Biochemist: How does a nanobody grip a helical surface where small, nonpolar residues lie among a tryptophan and several charges? Our target is an Actinomycetes MafI family immunity protein, or possibly one domain of it.

Target: MSPEEYLGAVKAVAWEAADYLPAERLAEVHSLIDHGEPAEGLCSLAWAIVNEQVQVPAALINAIYEFTAEVIEDEFMPTDLRKFQLSDGGR

Starting nanobody, numbered sequentially: EVQLQASGGGLVQPGGSLRLSCAASGISSNFGRASWYRQAPGKQREVVATISFLGITRYQDSVEGRFTISRDMAKNTVYLQMNSLKPEDTAVYFCNAIVFGREEFSYWGQGTQVTVSS

Structural biologist: It has to cover the nonpolar surface while giving the charges partners. Every structure and binding effect here is computed, not measured.

Biochemist: Take the nanobody changes F53Y, I56T and R102I. In CDR2, F53 packs on target A9, A12 and V13, and I56 on target P57. In CDR3, R102 hydrogen-bonds through its backbone to target K11.

Structural biologist: The modelled interface improves, making this the current lead. Y53 and I102 preserve those contacts, while T56 hydrogen-bonds to target E16. That bond may help, but the changes come together.

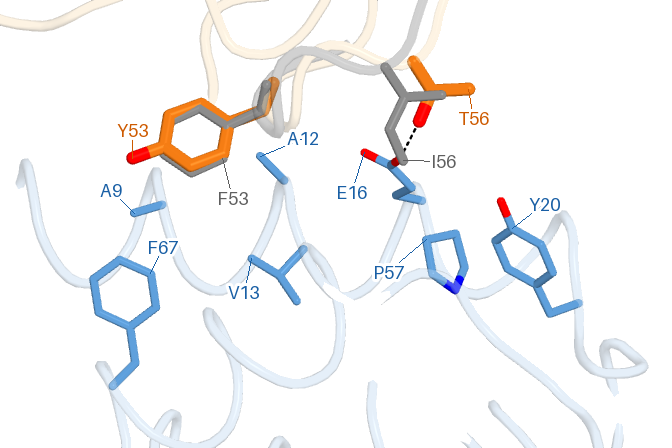
F53Y and I56T near target A9, A12, V13, E16 and P57, with old side chains gray, new ones orange and target residues blue. Throughout, dashed lines are the polar contacts of just the one model drawn; only those that persist from model to model count as bonds in the text.

Biochemist: What about I102S, at that backbone bond to target K11?

Structural biologist: It is far inferior by the score, with no reliable pose. Serine could make the same bond, so the contacts don't explain it; perhaps a larger side chain steadies the loop.

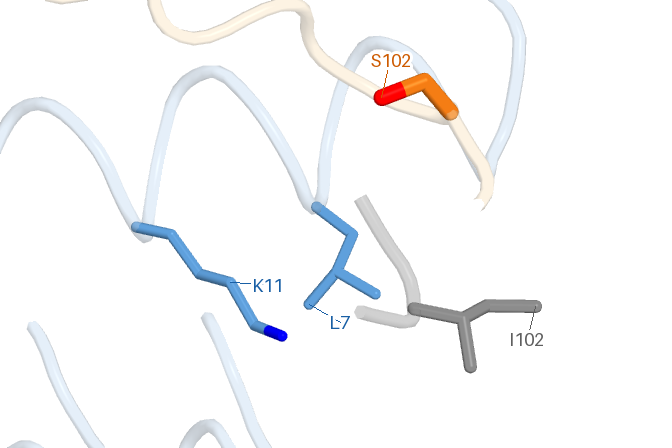
I102S overlaid on the earlier pose, near target L7 and K11.

Biochemist: And G32A with R58K? G32, in CDR1, grazes target A12, and R58 forms a salt bridge with target D19.

Structural biologist: This variant is superior by the score and becomes the current lead. A32 packs on target A12 and W15, plausibly filling a small gap, and K58 keeps the bridge. Nanobody S28 reaches target E5, while E104 loses a salt bridge to target K11. Neither change is tested alone.

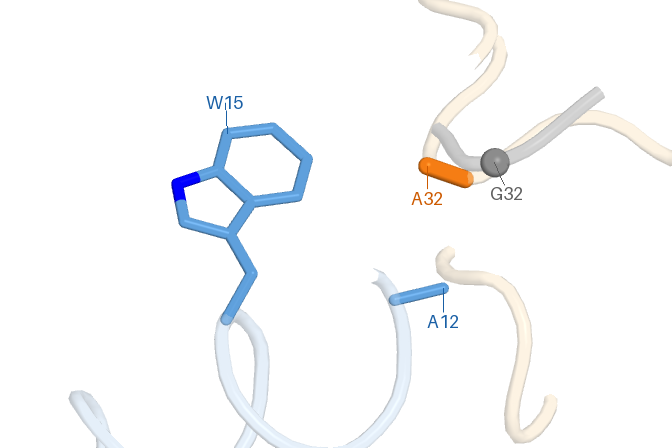
G32A beside target A12 and W15.

Biochemist: Next, S28A, L54K and I102L. S28 touches target E5 and I102 bonds to K11. L54 lies against target E16, A59 and L60, with a backbone bond to E16.

Structural biologist: The modelled interface deteriorates sharply, and no convincing pose emerges. Lysine may suit that largely nonpolar pocket poorly, though the other changes could contribute.

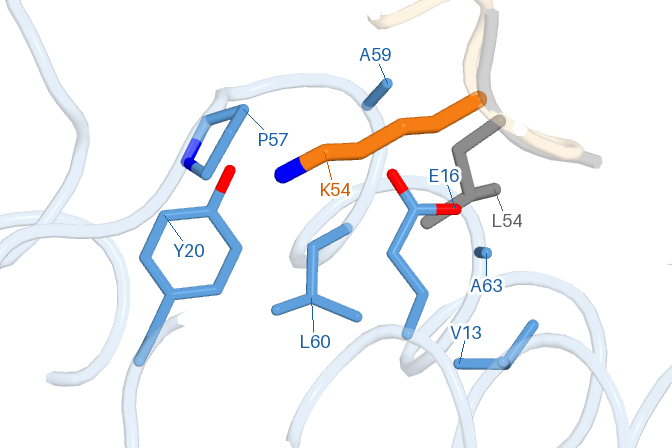
L54K overlaid on the earlier pose, near target E16, A59 and L60.

Biochemist: How does Y53H fare, where tyrosine covers target A9, A12 and V13?

Structural biologist: By the score it is greatly inferior, and its placement is uncertain. Histidine's smaller, more polar ring probably covers those nonpolar residues less well than tyrosine or phenylalanine.

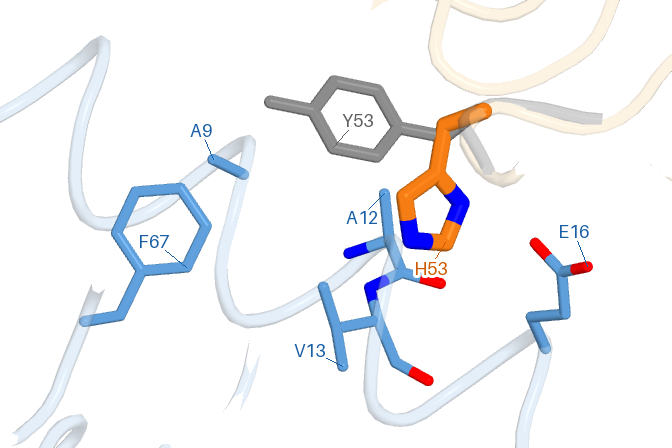
Y53H overlaid on the earlier pose, near target A9, A12 and V13.

Biochemist: Nanobody R33 and I98 both rest against target W15. What happens with R33K and I98T?

Structural biologist: The modelled interface deteriorates. K33 still meets W15, but T98 makes no lasting contact, A32 leaves W15 and S28 leaves target E5. Reduced cover of the tryptophan is a likely cost of the pair.

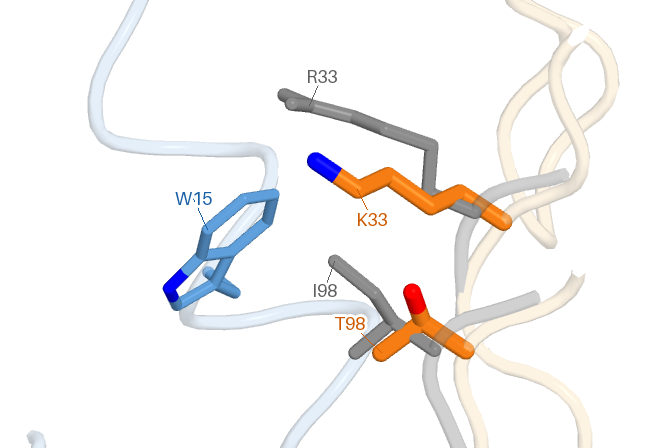
R33K and I98T beside target W15.

Biochemist: Consider A32Y, where alanine sits against target A12 and W15.

Structural biologist: That is inferior by the score. Y32 finds no stable contact, suggesting it is too bulky for the gap. Nanobody F31 now meets target E5, G8 and A9, but the S28 contact, Y53's packing on A9 and L54's backbone bond all disappear.

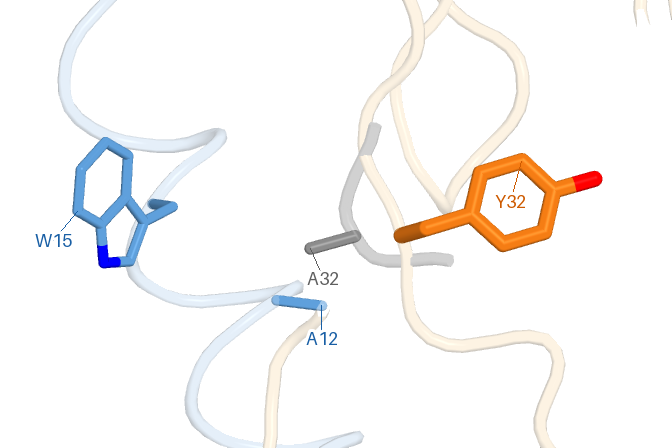
A32Y near target A12 and W15.

Biochemist: What of S28A, L54P and F100N? S28 touches target E5, L54 occupies its pocket by E16, and F100 covers target G8, K11, A12 and W15.

Structural biologist: A large deterioration of the modelled interface follows, with no dependable pose. Proline lacks a backbone NH and restricts the loop, while asparagine gives up a broad nonpolar ring. Either could be responsible.

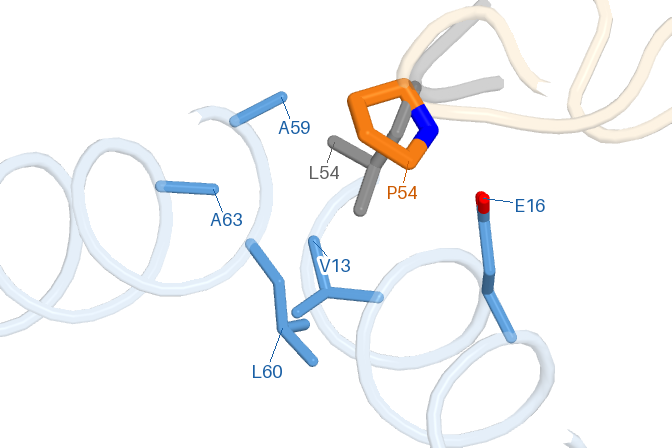
L54P overlaid on the earlier pose, near target E16, A59 and L60.

Biochemist: Suppose S28T, at the target E5 contact, accompanies Y53H, over target A9, A12 and V13?

Structural biologist: The variant is far inferior by the score and has no trustworthy pose. Y53H alone does the same, so we learn little about threonine.

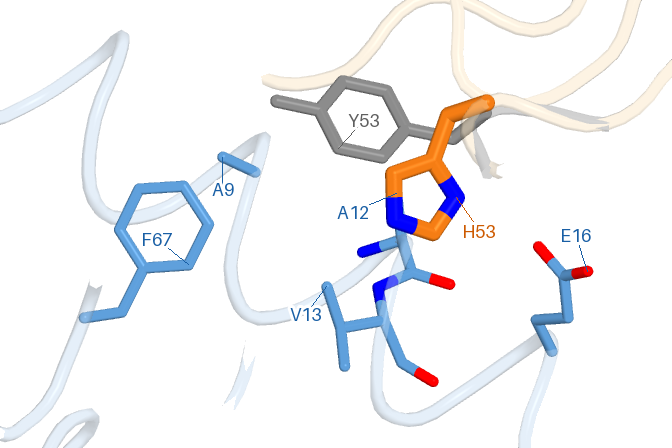
Y53H overlaid on the earlier pose, beside target A9, A12 and V13.

Biochemist: Now S29R and S52K. S29 just brushes target E5, and S52 hydrogen-bonds to target E16.

Structural biologist: The score is essentially unchanged, so the current lead stays. R29 has no persistent partner, but K52 packs on target W15 and E16 and forms a salt bridge with D19. Y53 gains a backbone bond to E16 and I102 engages target E4, while I98 loses W15. Gains and losses may cancel.

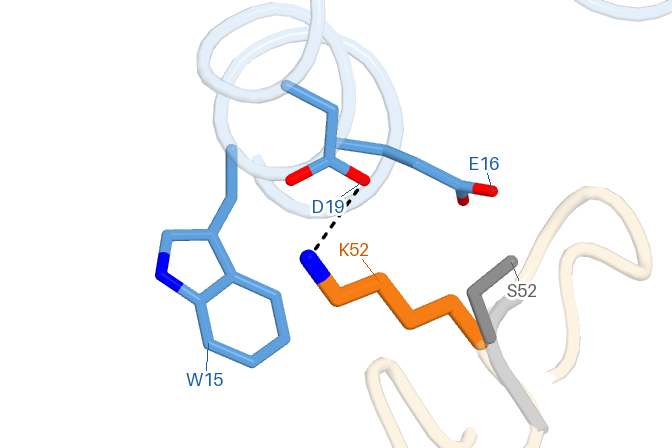
S52K near target W15, E16 and D19.

Biochemist: And F100H, replacing the ring across target G8, K11, A12 and W15?

Structural biologist: The modelled interface deteriorates greatly. H100 retains K11 and A12 but loses G8 and W15. Glycine leaves the helix surface exposed, and a larger, nonpolar ring probably lies against it better.

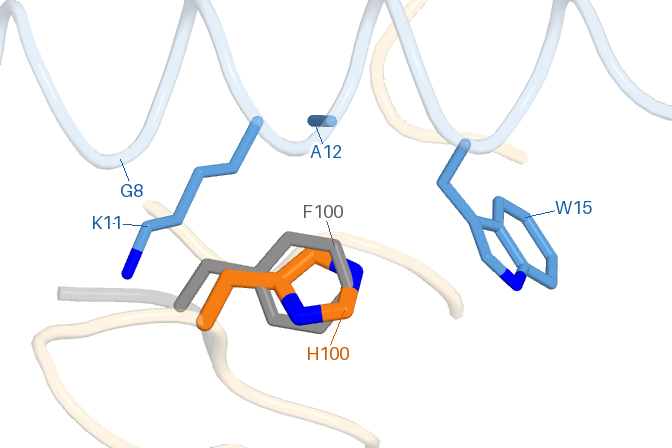
F100H among target G8, K11, A12 and W15.

Biochemist: S106E changes a CDR3 residue with no regular target contact. What does that do?

Structural biologist: It proves superior by the score and is carried forward as the current lead. E106 makes no regular contact either, and S28 loses target E5, so the contacts leave the gain unexplained.

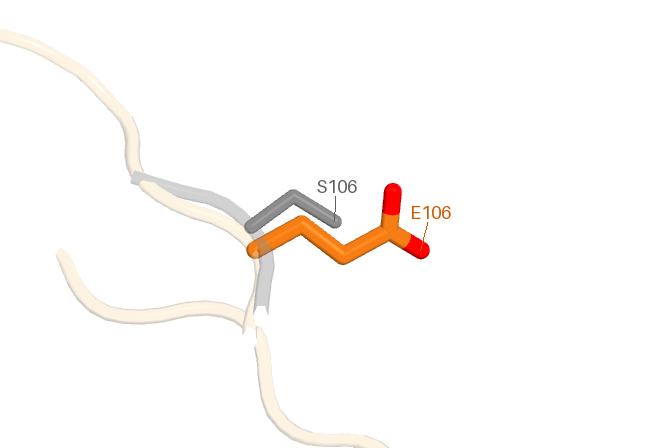
S106E, with no target residue close enough to draw.

Biochemist: Then R33T, E104I and F105E? R33 packs on target W15, while the other two hold no steady contacts.

Structural biologist: Here the modelled interface deteriorates. I104 reaches W15, but T33 and E105 have no consistent partner, A32 loses target A12 and W15, and Y53 loses V13. The new contact apparently cannot replace the lost packing.

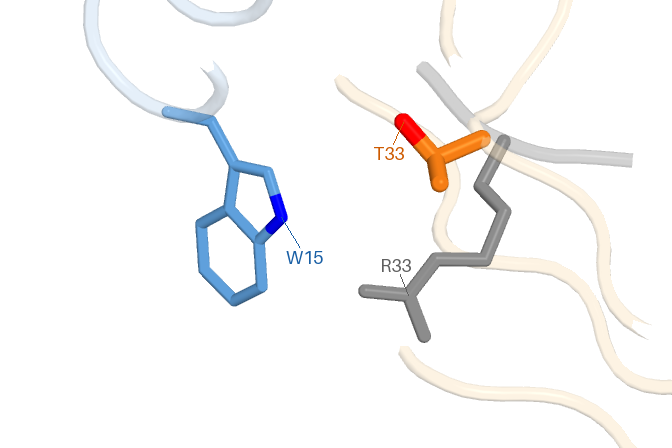
R33T near target W15.

Biochemist: What about A34L with E104I? Neither original residue consistently touches the target.

Structural biologist: The pair is inferior by the score. L34 stays off the target, while I104 packs on target K11 and W15. F31 gains target E5 and A9, and I102 gains E4, yet A32 loses both its contacts, suggesting a shifted CDR1.

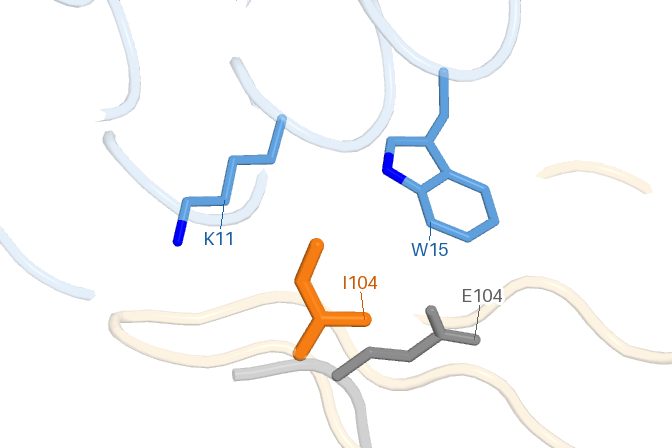
E104I beside target K11 and W15.

Biochemist: Does Y53F matter, removing the hydroxyl from the ring over target A9, A12 and V13?

Structural biologist: The modelled interface is about as good as before, and the current lead keeps tyrosine. F53 holds those contacts and adds target F67. The ring seems to matter more than the hydroxyl.

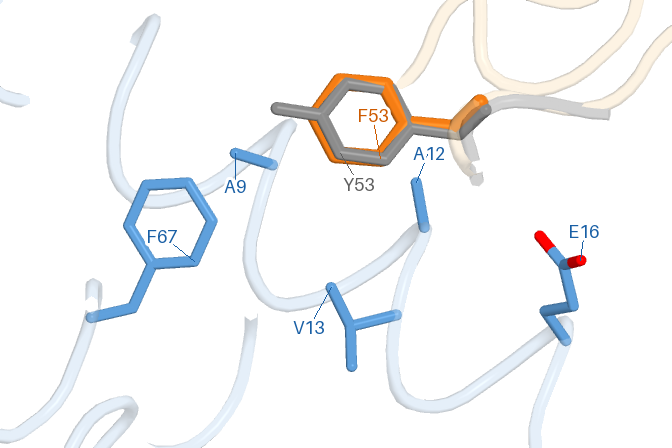
Y53F near target A9, A12, V13 and F67.

Biochemist: How about R33T, A34L and E104I together? Of the originals, only R33 has a steady contact, with target W15.

Structural biologist: By the score, this is inferior. T33 only skims W15, L34 has no partner and I104 meets target K11. F31 gains target E5, G8 and A9, but A32 loses A12 and W15, and Y53 loses A9. Again, displaced packing may be the cost.

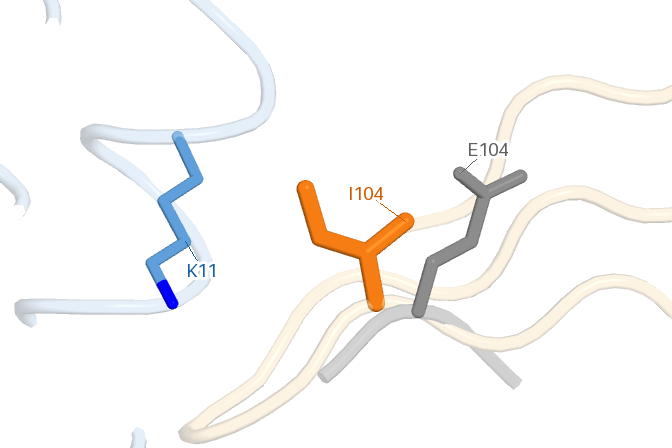
E104I beside target K11.

Biochemist: And E104I alone, where the glutamate has no lasting target contact?

Structural biologist: The modelled interface deteriorates. I104 makes no steady contact, and I102 loses its backbone bond to target K11. Glutamate may help position CDR3, and this change may contribute to the losses in the combinations containing it.

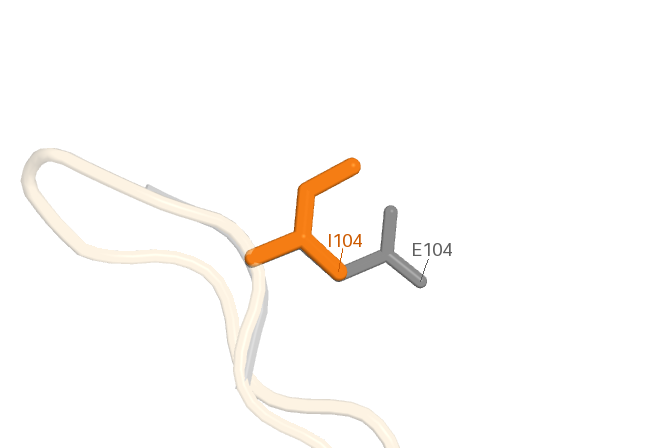
E104I, with no target residue near enough to draw.

Biochemist: Which design is best overall?

Structural biologist: The one carrying G32A, F53Y, I56T, R58K, R102I and S106E. It is far superior to the start by the score, although its predicted interface is only moderately confident.

Final nanobody: EVQLQASGGGLVQPGGSLRLSCAASGISSNFARASWYRQAPGKQREVVATISYLGTTKYQDSVEGRFTISRDMAKNTVYLQMNSLKPEDTAVYFCNAIVFGIEEFEYWGQGTQVTVSS

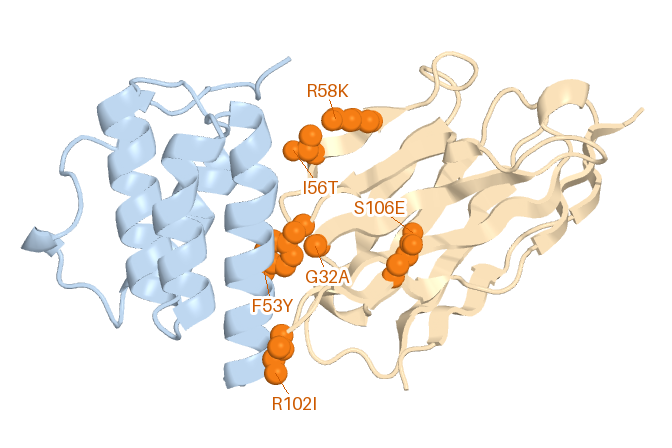
The final complex, with the target pale blue, the nanobody pale orange and changed side chains as orange spheres.

Biochemist: So what does this target want from a binder?

Structural biologist: The predictions favor large, mostly nonpolar rings on its helix: tyrosine or phenylalanine at nanobody position 53, over target A9, A12 and V13, and phenylalanine at 100, across G8, K11, A12 and W15. In the best design, a small A32 joins R33 and I98 around target W15, and L54 lies against target A59 and L60. Target E16 has hydrogen bonds with S52, T56 and the L54 backbone, while target K11 has them with the backbones of G101 and I102.

The predictions argue against histidine at 53 or 100, tyrosine at 32, serine at 102 and isoleucine at 104. Lysine or proline at 54 and shorter side chains at 33 or 98 are suspect too, though seen only in combinations. Glutamate at 106 is favored without a steady contact, and extra contacts bring no predicted gain when the packing around target A12 and W15 is lost.